# Mutating an antibody Fv against a Bacteroides pyrophosphokinase

The target's only tryptophan lies in a loop, close in sequence to a leucine, an aspartate and a proline. This loop and the neighbouring helices and strands form the site addressed here, on 2-amino-4-hydroxy-6-hydroxymethyldihydropteridine pyrophosphokinase from Bacteroides. All structures and effects on binding are a prediction model's presumably sensible estimates, and none has been measured.

Target sequence: MQNNAKEYNTFPKPLSKMKTCIICIGSNHNPSSNITKAVETLSTLFPDILWGETVVTPAEGVSVPVPDYHNRAAVFTTSMGISELKHRFKEIEKACGRGSDSKSTGIVPLDIDLLQYDGEILKPRDMQMGYVRKALEDIILPNQ

Starting Fv: VH: DVQLQESGPGLVKPSQSLSLTCTVTGYSIKRGAQSNWIRQFPGNELEWMGYINNEGITYYNPSLKSRISITRDTSKNQFFLQLNPVTTEDTATYYCARLGFGDRSFAYWGQGTLVTVSA VL: DIKMTQSPSLMSASPGEKVTMTCSASSSVDNVYWYQQKPRSSPKPWIYLTSNLASGVPARFSGSGSGTSYSLTISSMEAEDAATYYCQQTYLATITFGAGTKLEIK

Predicted complex (target, then binder):
Amino acid sequence: MQNNAKEYNTFPKPLSKMKTCIICIGSNHNPSSNITKAVETLSTLFPDILWGETVVTPAEGVSVPVPDYHNRAAVFTTSMGISELKHRFKEIEKACGRGSDSKSTGIVPLDIDLLQYDGEILKPRDMQMGYVRKALEDIILPNQ
Amino acid sequence: DVQLQESGPGLVKPSQSLSLTCTVTGYSIKRGAQSNWIRQFPGNELEWMGYINNEGITYYNPSLKSRISITRDTSKNQFFLQLNPVTTEDTATYYCARLGFGDRSFAYWGQGTLVTVSA
Amino acid sequence: DIKMTQSPSLMSASPGEKVTMTCSASSSVDNVYWYQQKPRSSPKPWIYLTSNLASGVPARFSGSGSGTSYSLTISSMEAEDAATYYCQQTYLATITFGAGTKLEIK
């Protein structure tokens, strides 16, 4: 597999400081395949990423029955700015088949959610969820 | 106390397989650690060979991809290098090392083990 | 892959002299990491994230740089600083090291 060295050379200059990020990823459609693909892609992009365990949760807030979500939290560092990071996440979601109609169908092949960026909590409710807290406790950070 | 220790045969014949073990104490390789192999040639050049992460995902130096395998046994807290086949150009000191989170330096290295490849 | 080129490959300095060695990347990186190695020992982390000293590293050491050009400086050489210094990048997934600068005491 060829890495994307040309693509990295065309990106904006990296930031000089590493930013600690917390994400969760989720899928209610082919989660075995889509979660595995996402974990592999994100692990290549962020070499120091540390993953929590898979947790299955029921879908909420949808008008039709849909499959349960398979979720994983992770922590990593990056030199990317927040906009570049979110753009990269959208590309990964699209590669797993996420379409514009996911809200109406309730079917989400992959969702990548940025919960915290460089100490700033972007999703406070999600940061309180049991599986996120458990993942962060299970991930032993060597430099606290 | 964090320690990594390499072990394995010091002499391997060309065209055969090199197999090394890294035994880890002081932390679990299943949690919070990226487990790496790095080698140093007789001319002192360092080469990062690859890693296995806390999920068991591997990534290898493209220069070695056809010949390298890194695996682990989490019940023994060990990870392994296999390089097959080897030539005399693979003579080196082999290190296992832990990549630090955030600072991305190799914070902990084993003592290294010399492997000589000769007929 | 990002190639790291260190210069010079060998240098000498007298006690008290200022020492500067360089590390160039073939394309822009976010940070460079430095290791000190003495004979019969594994490399030791020395400078991380370009400019931060690892634990136990004397204050006479500093690191700087950005983009493709980085340096390690010793403000006043001491005999114990004689060693080989390696730079490293982890910006791309394939990790690469420079070939090293061997620093000797005069």
């Amino acid at each position: 597999m060829q890495n994307n060295a040309k693509e990295y050379n065309t990106f904006p200059k990296p930031l000089s400081k590493m930013k600690t990020c917390i994400i969760c990823i989720g899928s209610n459609h082919n989660p075995s395949s889509n979660i595995t693909k996402a974990v592999e892609t994100l692990s290549t992009l962020f070499p120091d990423i540390l993953w929590g365990e898979t947790v299955v949760t029921p879908a909420e807030g949808v008008s039709v029955p849909v499959p349960d979500y398979h979720n994983r939290a992770a922590v990593f560092t990056t030199s990317m700015g927040i906009s570049e990071l979110k753009h990269r996440f959208k590309e990964i979601e699209k590669a797993c088949g996420r379409g514009s109609d996911s809200k109406s169908t309730g079917i989400v092949p992959l969702d990548i959610d940025l919960l915290q960026y460089d100490g700033e909590i972007l999703k406070p409710r999600d940061m309180q969820m049991g599986y996120v807290r458990k993942a962060l406790e299970d991930i032993i950070l060597p430099n606290q | 106390d964090v320690q990594l220790q390499e072990s394995g045969p010091g002499l391997v014949k060309p065209s055969q397989s090199l197999s090394l073990t890294c035994t880890v104490t002081g932390y679990s390789i299943k949690r919070g650690a990226q487990s790496n192999w790095i080698r140093q040639f007789p001319g002192n050049e360092l080469e990062w060979m690859g890693y296995i992460n806390n999920e068991g995902i591997t990534y290898y130096n493209p220069s070695l991809k056809s010949r390298i395998s890194i695996t682990r046994d989490t019940s023994k807290n060990q990870f392994f290098l296999q390089l097959n086949p080897v030539t005399t150009e693979d003579t080196a000191t082999y290190y296992c090392a832990r990549l630090g989170f955030g600072d991305r330096s190799f914070a902990y290295w084993g003592q290294g083990t010399l492997v000589t490849v000769s007929a | 892959d990002i190639k790291m080129t260190q210069s010079p490959s060998l240098m000498s300095a007298s006690p008290g002299e200022k020492v500067t060695m360089t590390c160039s990347a073939s394309s822009s990186v976010d940070n460079v990491y430095w290791y000190q190695q003495k004979p019969r020992s594994s490399p030791k982390p020395w400078i991380y994230l370009t400019s931060n000293l690892a634990s136990g590293v004397p204050a006479r050491f500093s690191g700087s740089g950005s983009g493709t050009s980085y340096s390690l400086t010793i403000s006043s050489m001491e005999a114990e600083d004689a060693a080989t210094y390696y730079c490293q990048q982890t910006y791309l997934a394939t990790i690469t090291f420079g070939a090293g600068t061997k620093l000797e005491i005069k």

Numbering is sequential along each chain. Antibody residues are marked VH or VL, and all others belong to the target. Each round mutates the baseline, the best design so far.

## Round 1: VH Phe101 to Ser

VH Phe101, in CDR-H3, rests against Thr20, Asp48, Leu50, Val75, Phe76, Thr77, Leu141 and Pro142. With serine, the design comes out far behind in the prediction. No reliable pose emerges, probably because a small polar side chain cannot fill this largely hydrophobic patch.

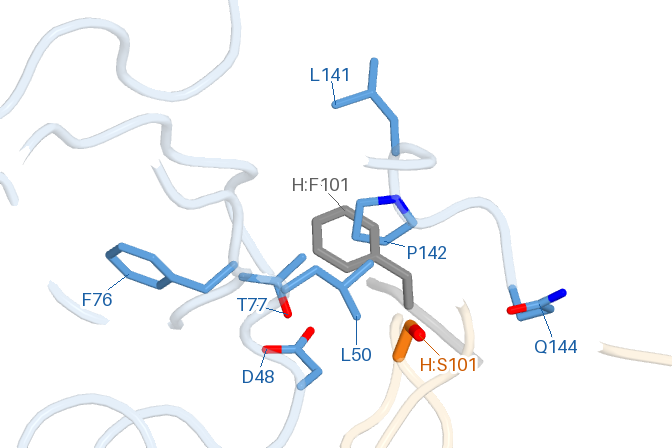
VH Phe101 to Ser near Asp48, Leu50, Phe76 and Thr77, with the old side chain gray, the new one orange and target residues blue. Throughout, dashed lines are the polar contacts of just the one model drawn; a bond that most other predictions lack is treated as absent in the text.

## Round 2: VL Ala93 to Val

VL Ala93, in CDR-L3, lies against the helical Thr44. Valine is predicted to be neutral and is not kept. It only grazes Thr44 and Pro47, while VH Tyr59 gains hydrogen bonds to Thr44 and the Glu40 backbone, with no evident net benefit.

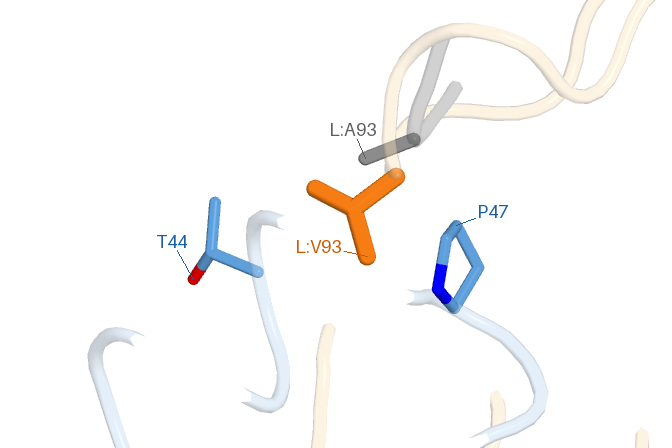
VL Ala93 to Val beside Thr44 and Pro47.

## Round 3: VL Asn31 to Tyr

VL Asn31, in CDR-L1, makes only marginal contact with Ser16 and Met18. The tyrosine variant is predicted to bind more tightly and becomes the baseline. Its ring settles on Met18, VL Leu49 reaches Ser16 and Lys17, and VL Asn52 hydrogen-bonds to the Ser16 backbone. Aromatic rings pair well with methionine, which plausibly steadies the antibody against this loop.

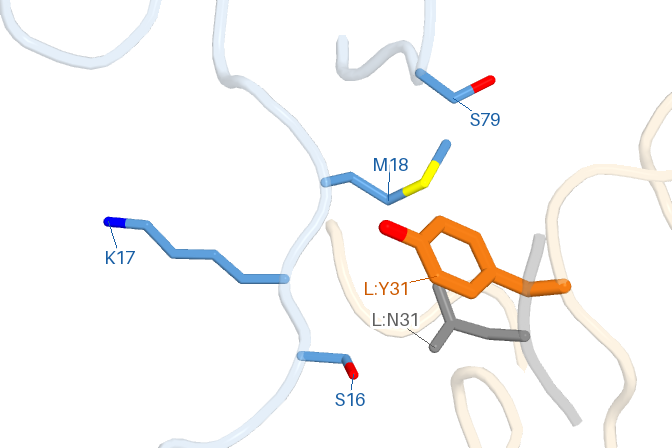
VL Asn31 to Tyr near Ser16, Lys17 and Met18.

## Round 4: VH Asn53 to Tyr, Asn54 to Trp and Glu55 to Asp

In CDR-H2, VH Asn53 hydrogen-bonds to Ser43, and VH Asn54 contacts Leu50 and bonds to the Trp51 backbone. VH Glu55 touches Trp51 and forms a salt bridge with Arg72. The triple mutant underperforms badly in silico and is discarded. Its placement is uncertain. Large rings may not fit where the asparagines make hydrogen bonds, but no single mutation can be blamed.

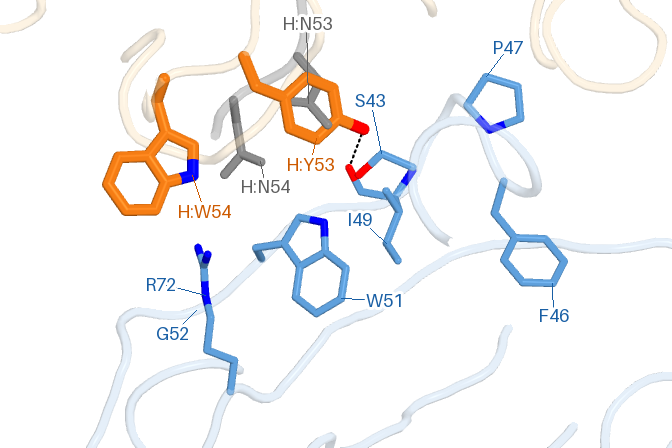
VH Asn53 to Tyr and Asn54 to Trp near Ser43, Trp51 and Arg72.

## Round 5: VH Gly32 to Pro and Phe101 to Trp

VH Gly32, in CDR-H1, skims Leu50, while VH Phe101 occupies its hydrophobic patch. The pair is predicted to be strongly deleterious, so the baseline stands. Tryptophan keeps much of the patch and reaches Pro142 but loses Thr20 and Leu50, and proline still only skims Leu50. The larger ring may sit poorly, or proline may strain its loop.

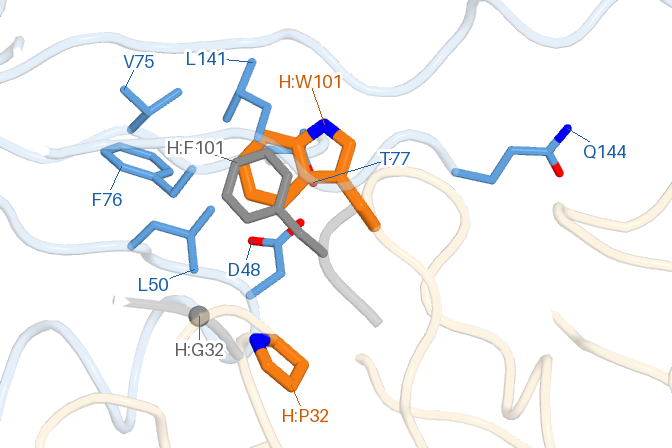
VH Phe101 to Trp and Gly32 to Pro around Asp48, Leu50 and Phe76.

## Round 6: VH Gly102 to His, VH Arg104 to Val and VL Tyr31 to Trp

In CDR-H3, the VH Gly102 backbone hydrogen-bonds to Asp48. VH Arg104 forms a salt bridge with that aspartate, touches Pro47 and bonds to Thr77, while VL Tyr31 covers Met18. These mutations are expected to reduce affinity sharply and are rejected. The model finds no dependable pose. Crowding near Asp48 and the loss of arginine's bonds are both plausible causes.

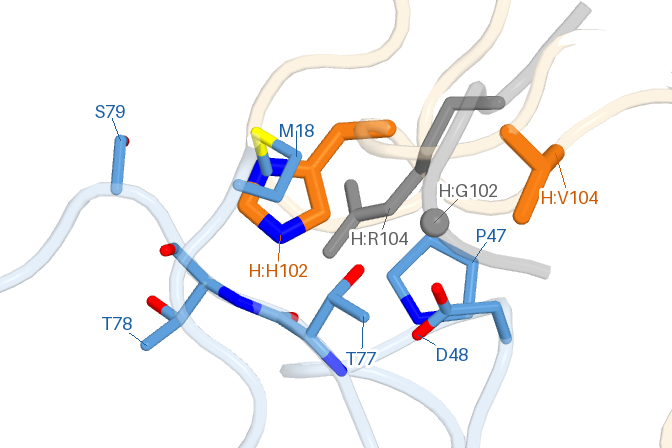
VH Arg104 to Val and Gly102 to His, overlaid on the baseline pose near Pro47, Asp48 and Thr77.

## Round 7: VH Gly32 to Ala, VH Glu55 to Ala and VL Asp30 to Glu

VH Gly32 lightly contacts Leu50, VH Glu55 meets Trp51 and Arg72, and VL Asp30, in CDR-L1, hydrogen-bonds to Ser79. This combination comes out ahead in the prediction, and all three mutations are carried forward. VH Ala55 still touches Trp51, VL Glu30 keeps the Ser79 bond, and VH Ala33 now meets Asp48. The Arg72 salt bridge disappears, along with a few contacts elsewhere, so it seems dispensable. The contacts do not clearly explain the gain.

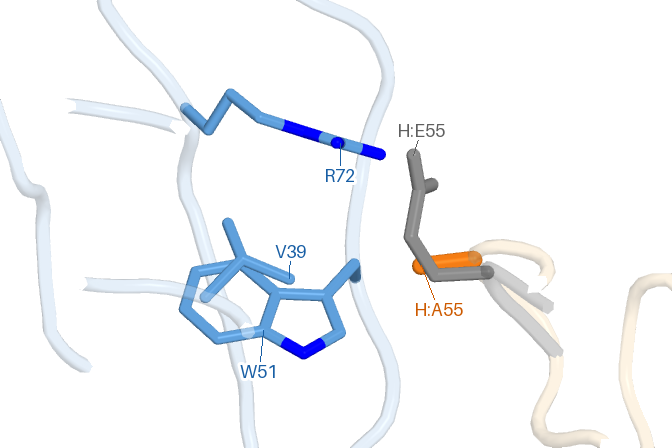
VH Glu55 to Ala beside Val39, Trp51 and Arg72.

## Round 8: VH Arg104 to Lys and VL Ala93 to Gly

VH Arg104 engages Pro47, Asp48 and the Thr77 backbone, and VL Ala93 touches Thr44. Predicted binding is essentially unchanged, and neither mutation is retained. Lysine lacks the salt bridge but still lies against Asp48 and bonds to the Thr77 backbone, while glycine hardly reaches Thr44. A long basic side chain may matter more than the bridge itself.

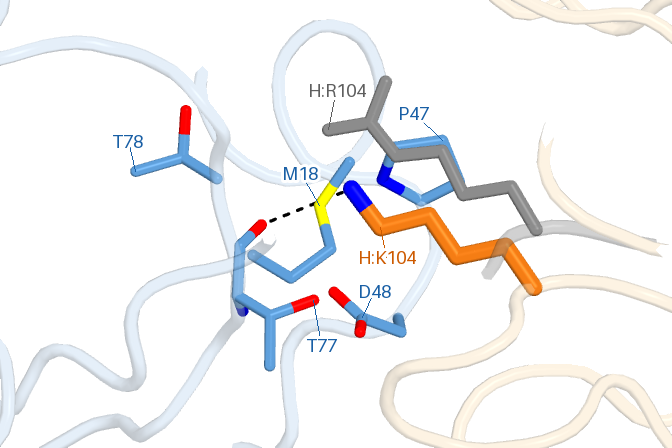
VH Arg104 to Lys near Pro47, Asp48 and Thr77.

## Round 9: VL Tyr48 to Ile

VL Tyr48 is a framework residue that leans on Leu15. Isoleucine performs on a par with it in silico, leaving the baseline in place. The new residue has no stable target contact, but VL Leu49 takes up Leu15 and perhaps compensates.

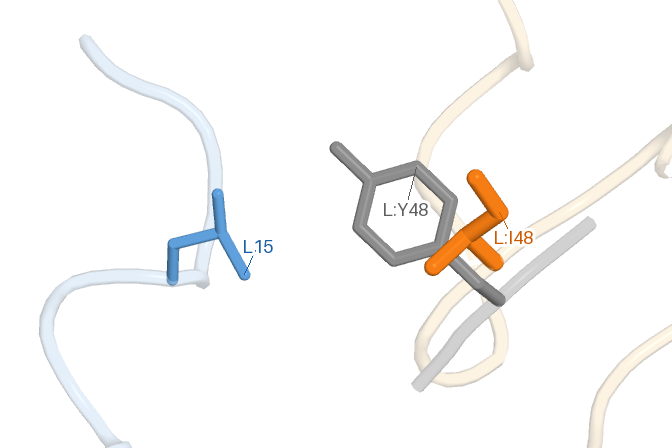
VL Tyr48 to Ile beside Leu15.

## Round 10: VH Arg31 to Ile and Phe101 to Ser

VH Arg31, in CDR-H1, bonds to the Asp138 backbone and touches Leu141. VH Phe101 fills its patch, here including Phe11. The variant is predicted to bind more weakly and is dropped. Isoleucine only brushes Leu50 and Asp138, and serine only Asp48 and Leu50. Given round 1, the missing ring could well account for the loss.

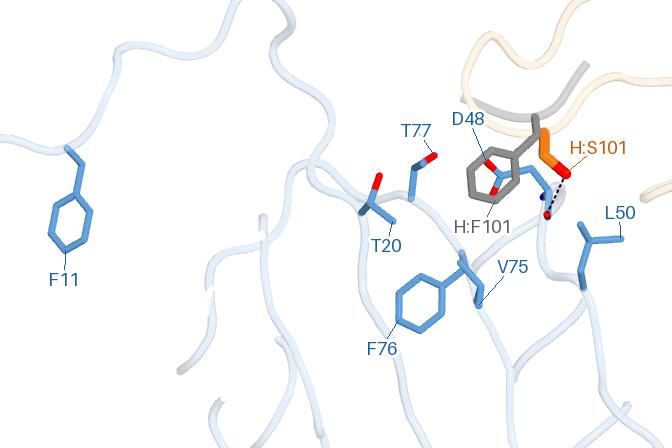
VH Phe101 to Ser near Leu50, Val75, Phe76 and Thr77.

## Round 11: VH Arg104 to Ser and VL Tyr31 to Ala

VH Arg104 holds Pro47, Asp48 and Thr77, and VL Tyr31 rests on Met18. Shortening both is predicted to be deleterious, and the baseline remains. Serine has only a faint contact with Leu15, alanine has no steady partner, and VL Glu30 loses its Ser79 bond. Both replacements seem too short to reach the former partners, though their effects cannot be separated.

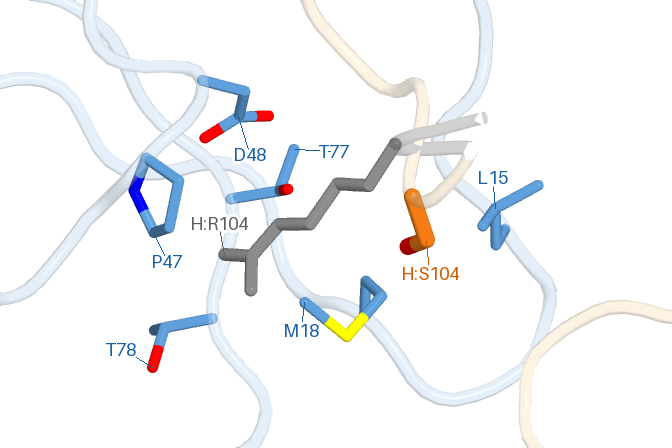
VH Arg104 to Ser near Leu15, Asp48 and Thr77.

## Round 12: VH Ser28 to Thr, VH Leu99 to Pro and VL Asn52 to Ser

All three make only glancing contacts: VH Ser28 with Asn143, VH Leu99 with Pro47, and VL Asn52 with Leu15 and Ser16. The set is expected to leave affinity about the same and is not adopted. None of the replacements contacts the target consistently. VH Lys30 gains a salt bridge with Glu53 while CDR-H3 loses some packing on Asp48, changes that may offset each other.

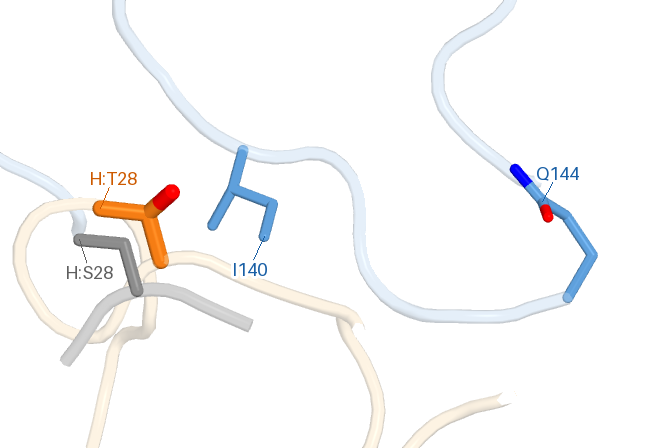
VH Ser28 to Thr near Ile140 and Gln144.

## Round 13: VH Ala33 to Leu and Tyr59 to Thr

VH Ala33, in CDR-H1, sits against Asp48, and VH Tyr59, in CDR-H2, grazes Thr44. The double mutant comes out behind in the prediction and is set aside. The pose shifts, with leucine meeting Leu50 and Pro142 and threonine losing steady contact. Extra bulk near Asp48 may displace the antibody, although the lost ring could also contribute.

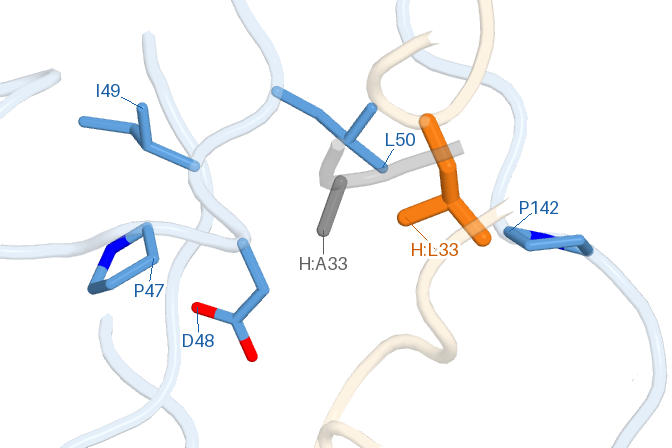
VH Ala33 to Leu near Asp48, Leu50 and Pro142.

## Round 14: VH Tyr59 to Phe and VL Thr90 to Ile

VH Tyr59 has slight contact with Thr44, as VL Thr90, in CDR-L3, has with Pro47. Together the mutations are expected to enhance affinity, and both enter the baseline. Phenylalanine packs against Ser43 and Thr44, and isoleucine against Pro47. VL Leu92 also gains Thr44, and VH Arg31 packs against Asp138. Each mutation removes a hydroxyl, which may let nonpolar surfaces fit more closely.

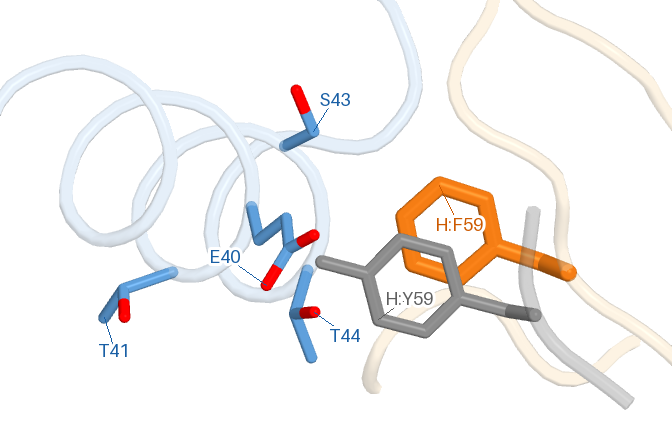
VH Tyr59 to Phe beside Glu40, Ser43 and Thr44.

## Round 15: VH Gly102 to Asp and VL Ala93 to Leu

VH Gly102 bonds to Asp48 through its backbone, and VL Ala93 contacts Thr44. The variant underperforms in silico and is not kept. Both interactions persist, and the new aspartate touches Thr77, but its negative charge lies close to Asp48. Repulsion is the likeliest explanation, though the leucine is not tested alone.

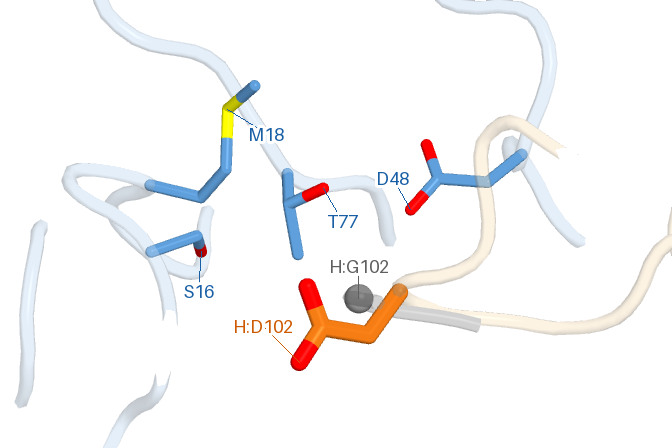
VH Gly102 to Asp near Asp48 and Thr77.

## Round 16: VH Ile57 to Leu

VH Ile57, in CDR-H2, lies on the helical Val39 and Glu40. Leucine is predicted to be neutral, so isoleucine stays. The replacement keeps only Glu40, suggesting that this spot tolerates either aliphatic shape.

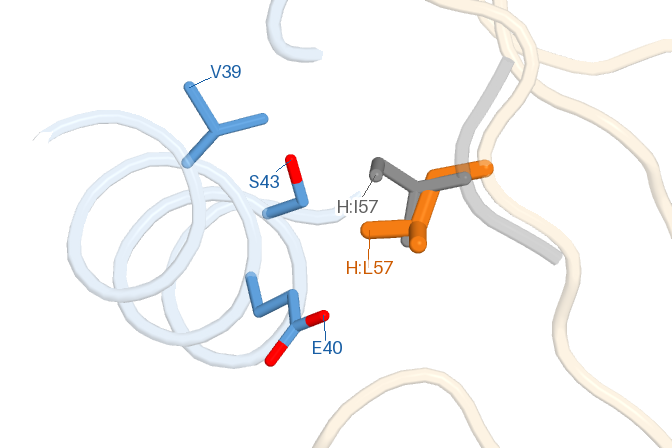
VH Ile57 to Leu beside Val39, Glu40 and Ser43.

## The resulting design

The best design is that of round 14, which comes out far ahead of the start in the prediction and has a confidently modelled interface. It carries VH Ala32, Ala55 and Phe59, with VL Glu30, Tyr31 and Ile90.

Final Fv: VH: DVQLQESGPGLVKPSQSLSLTCTVTGYSIKRAAQSNWIRQFPGNELEWMGYINNAGITFYNPSLKSRISITRDTSKNQFFLQLNPVTTEDTATYYCARLGFGDRSFAYWGQGTLVTVSA VL: DIKMTQSPSLMSASPGEKVTMTCSASSSVEYVYWYQQKPRSSPKPWIYLTSNLASGVPARFSGSGSGTSYSLTISSMEAEDAATYYCQQIYLATITFGAGTKLEIK

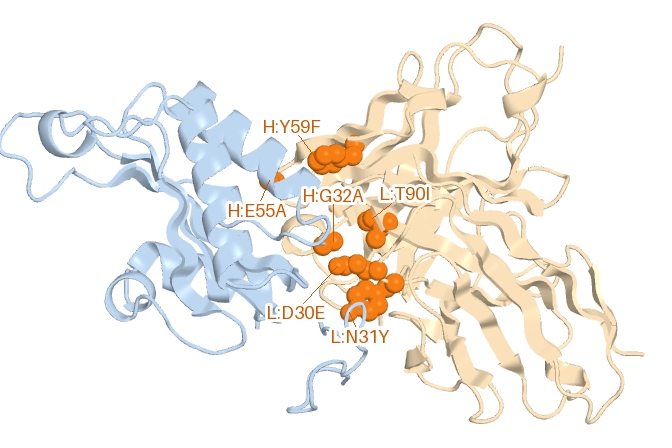
The final complex, with the target pale blue, the antibody pale orange and side chains that differ from the start shown as orange spheres.

## What the target wants from a binder

The predictions favor phenylalanine at VH 101, filling the patch around Leu50, Val75 and Phe76. Around Asp48 they favor glycine at VH 102, alanine at VH 33 and a long basic residue at VH 104 that also reaches the Thr77 backbone. The asparagines at VH 53 and 54 supply modelled hydrogen bonds to Ser43 and the Trp51 backbone.

Further out, the favored designs place tyrosine at VL 31 on Met18, phenylalanine at VH 59 on Ser43 and Thr44, and isoleucine at VL 90 on Pro47. A salt bridge to Arg72 appears unnecessary, and VH 57, VL 48 and VL 93 tolerate some variation.

The predictions argue most directly against serine at VH 101. From combined mutations only, they also disfavor tryptophan there, short residues at VH 104, large rings at VH 53 and 54, and added bulk or negative charge beside Asp48.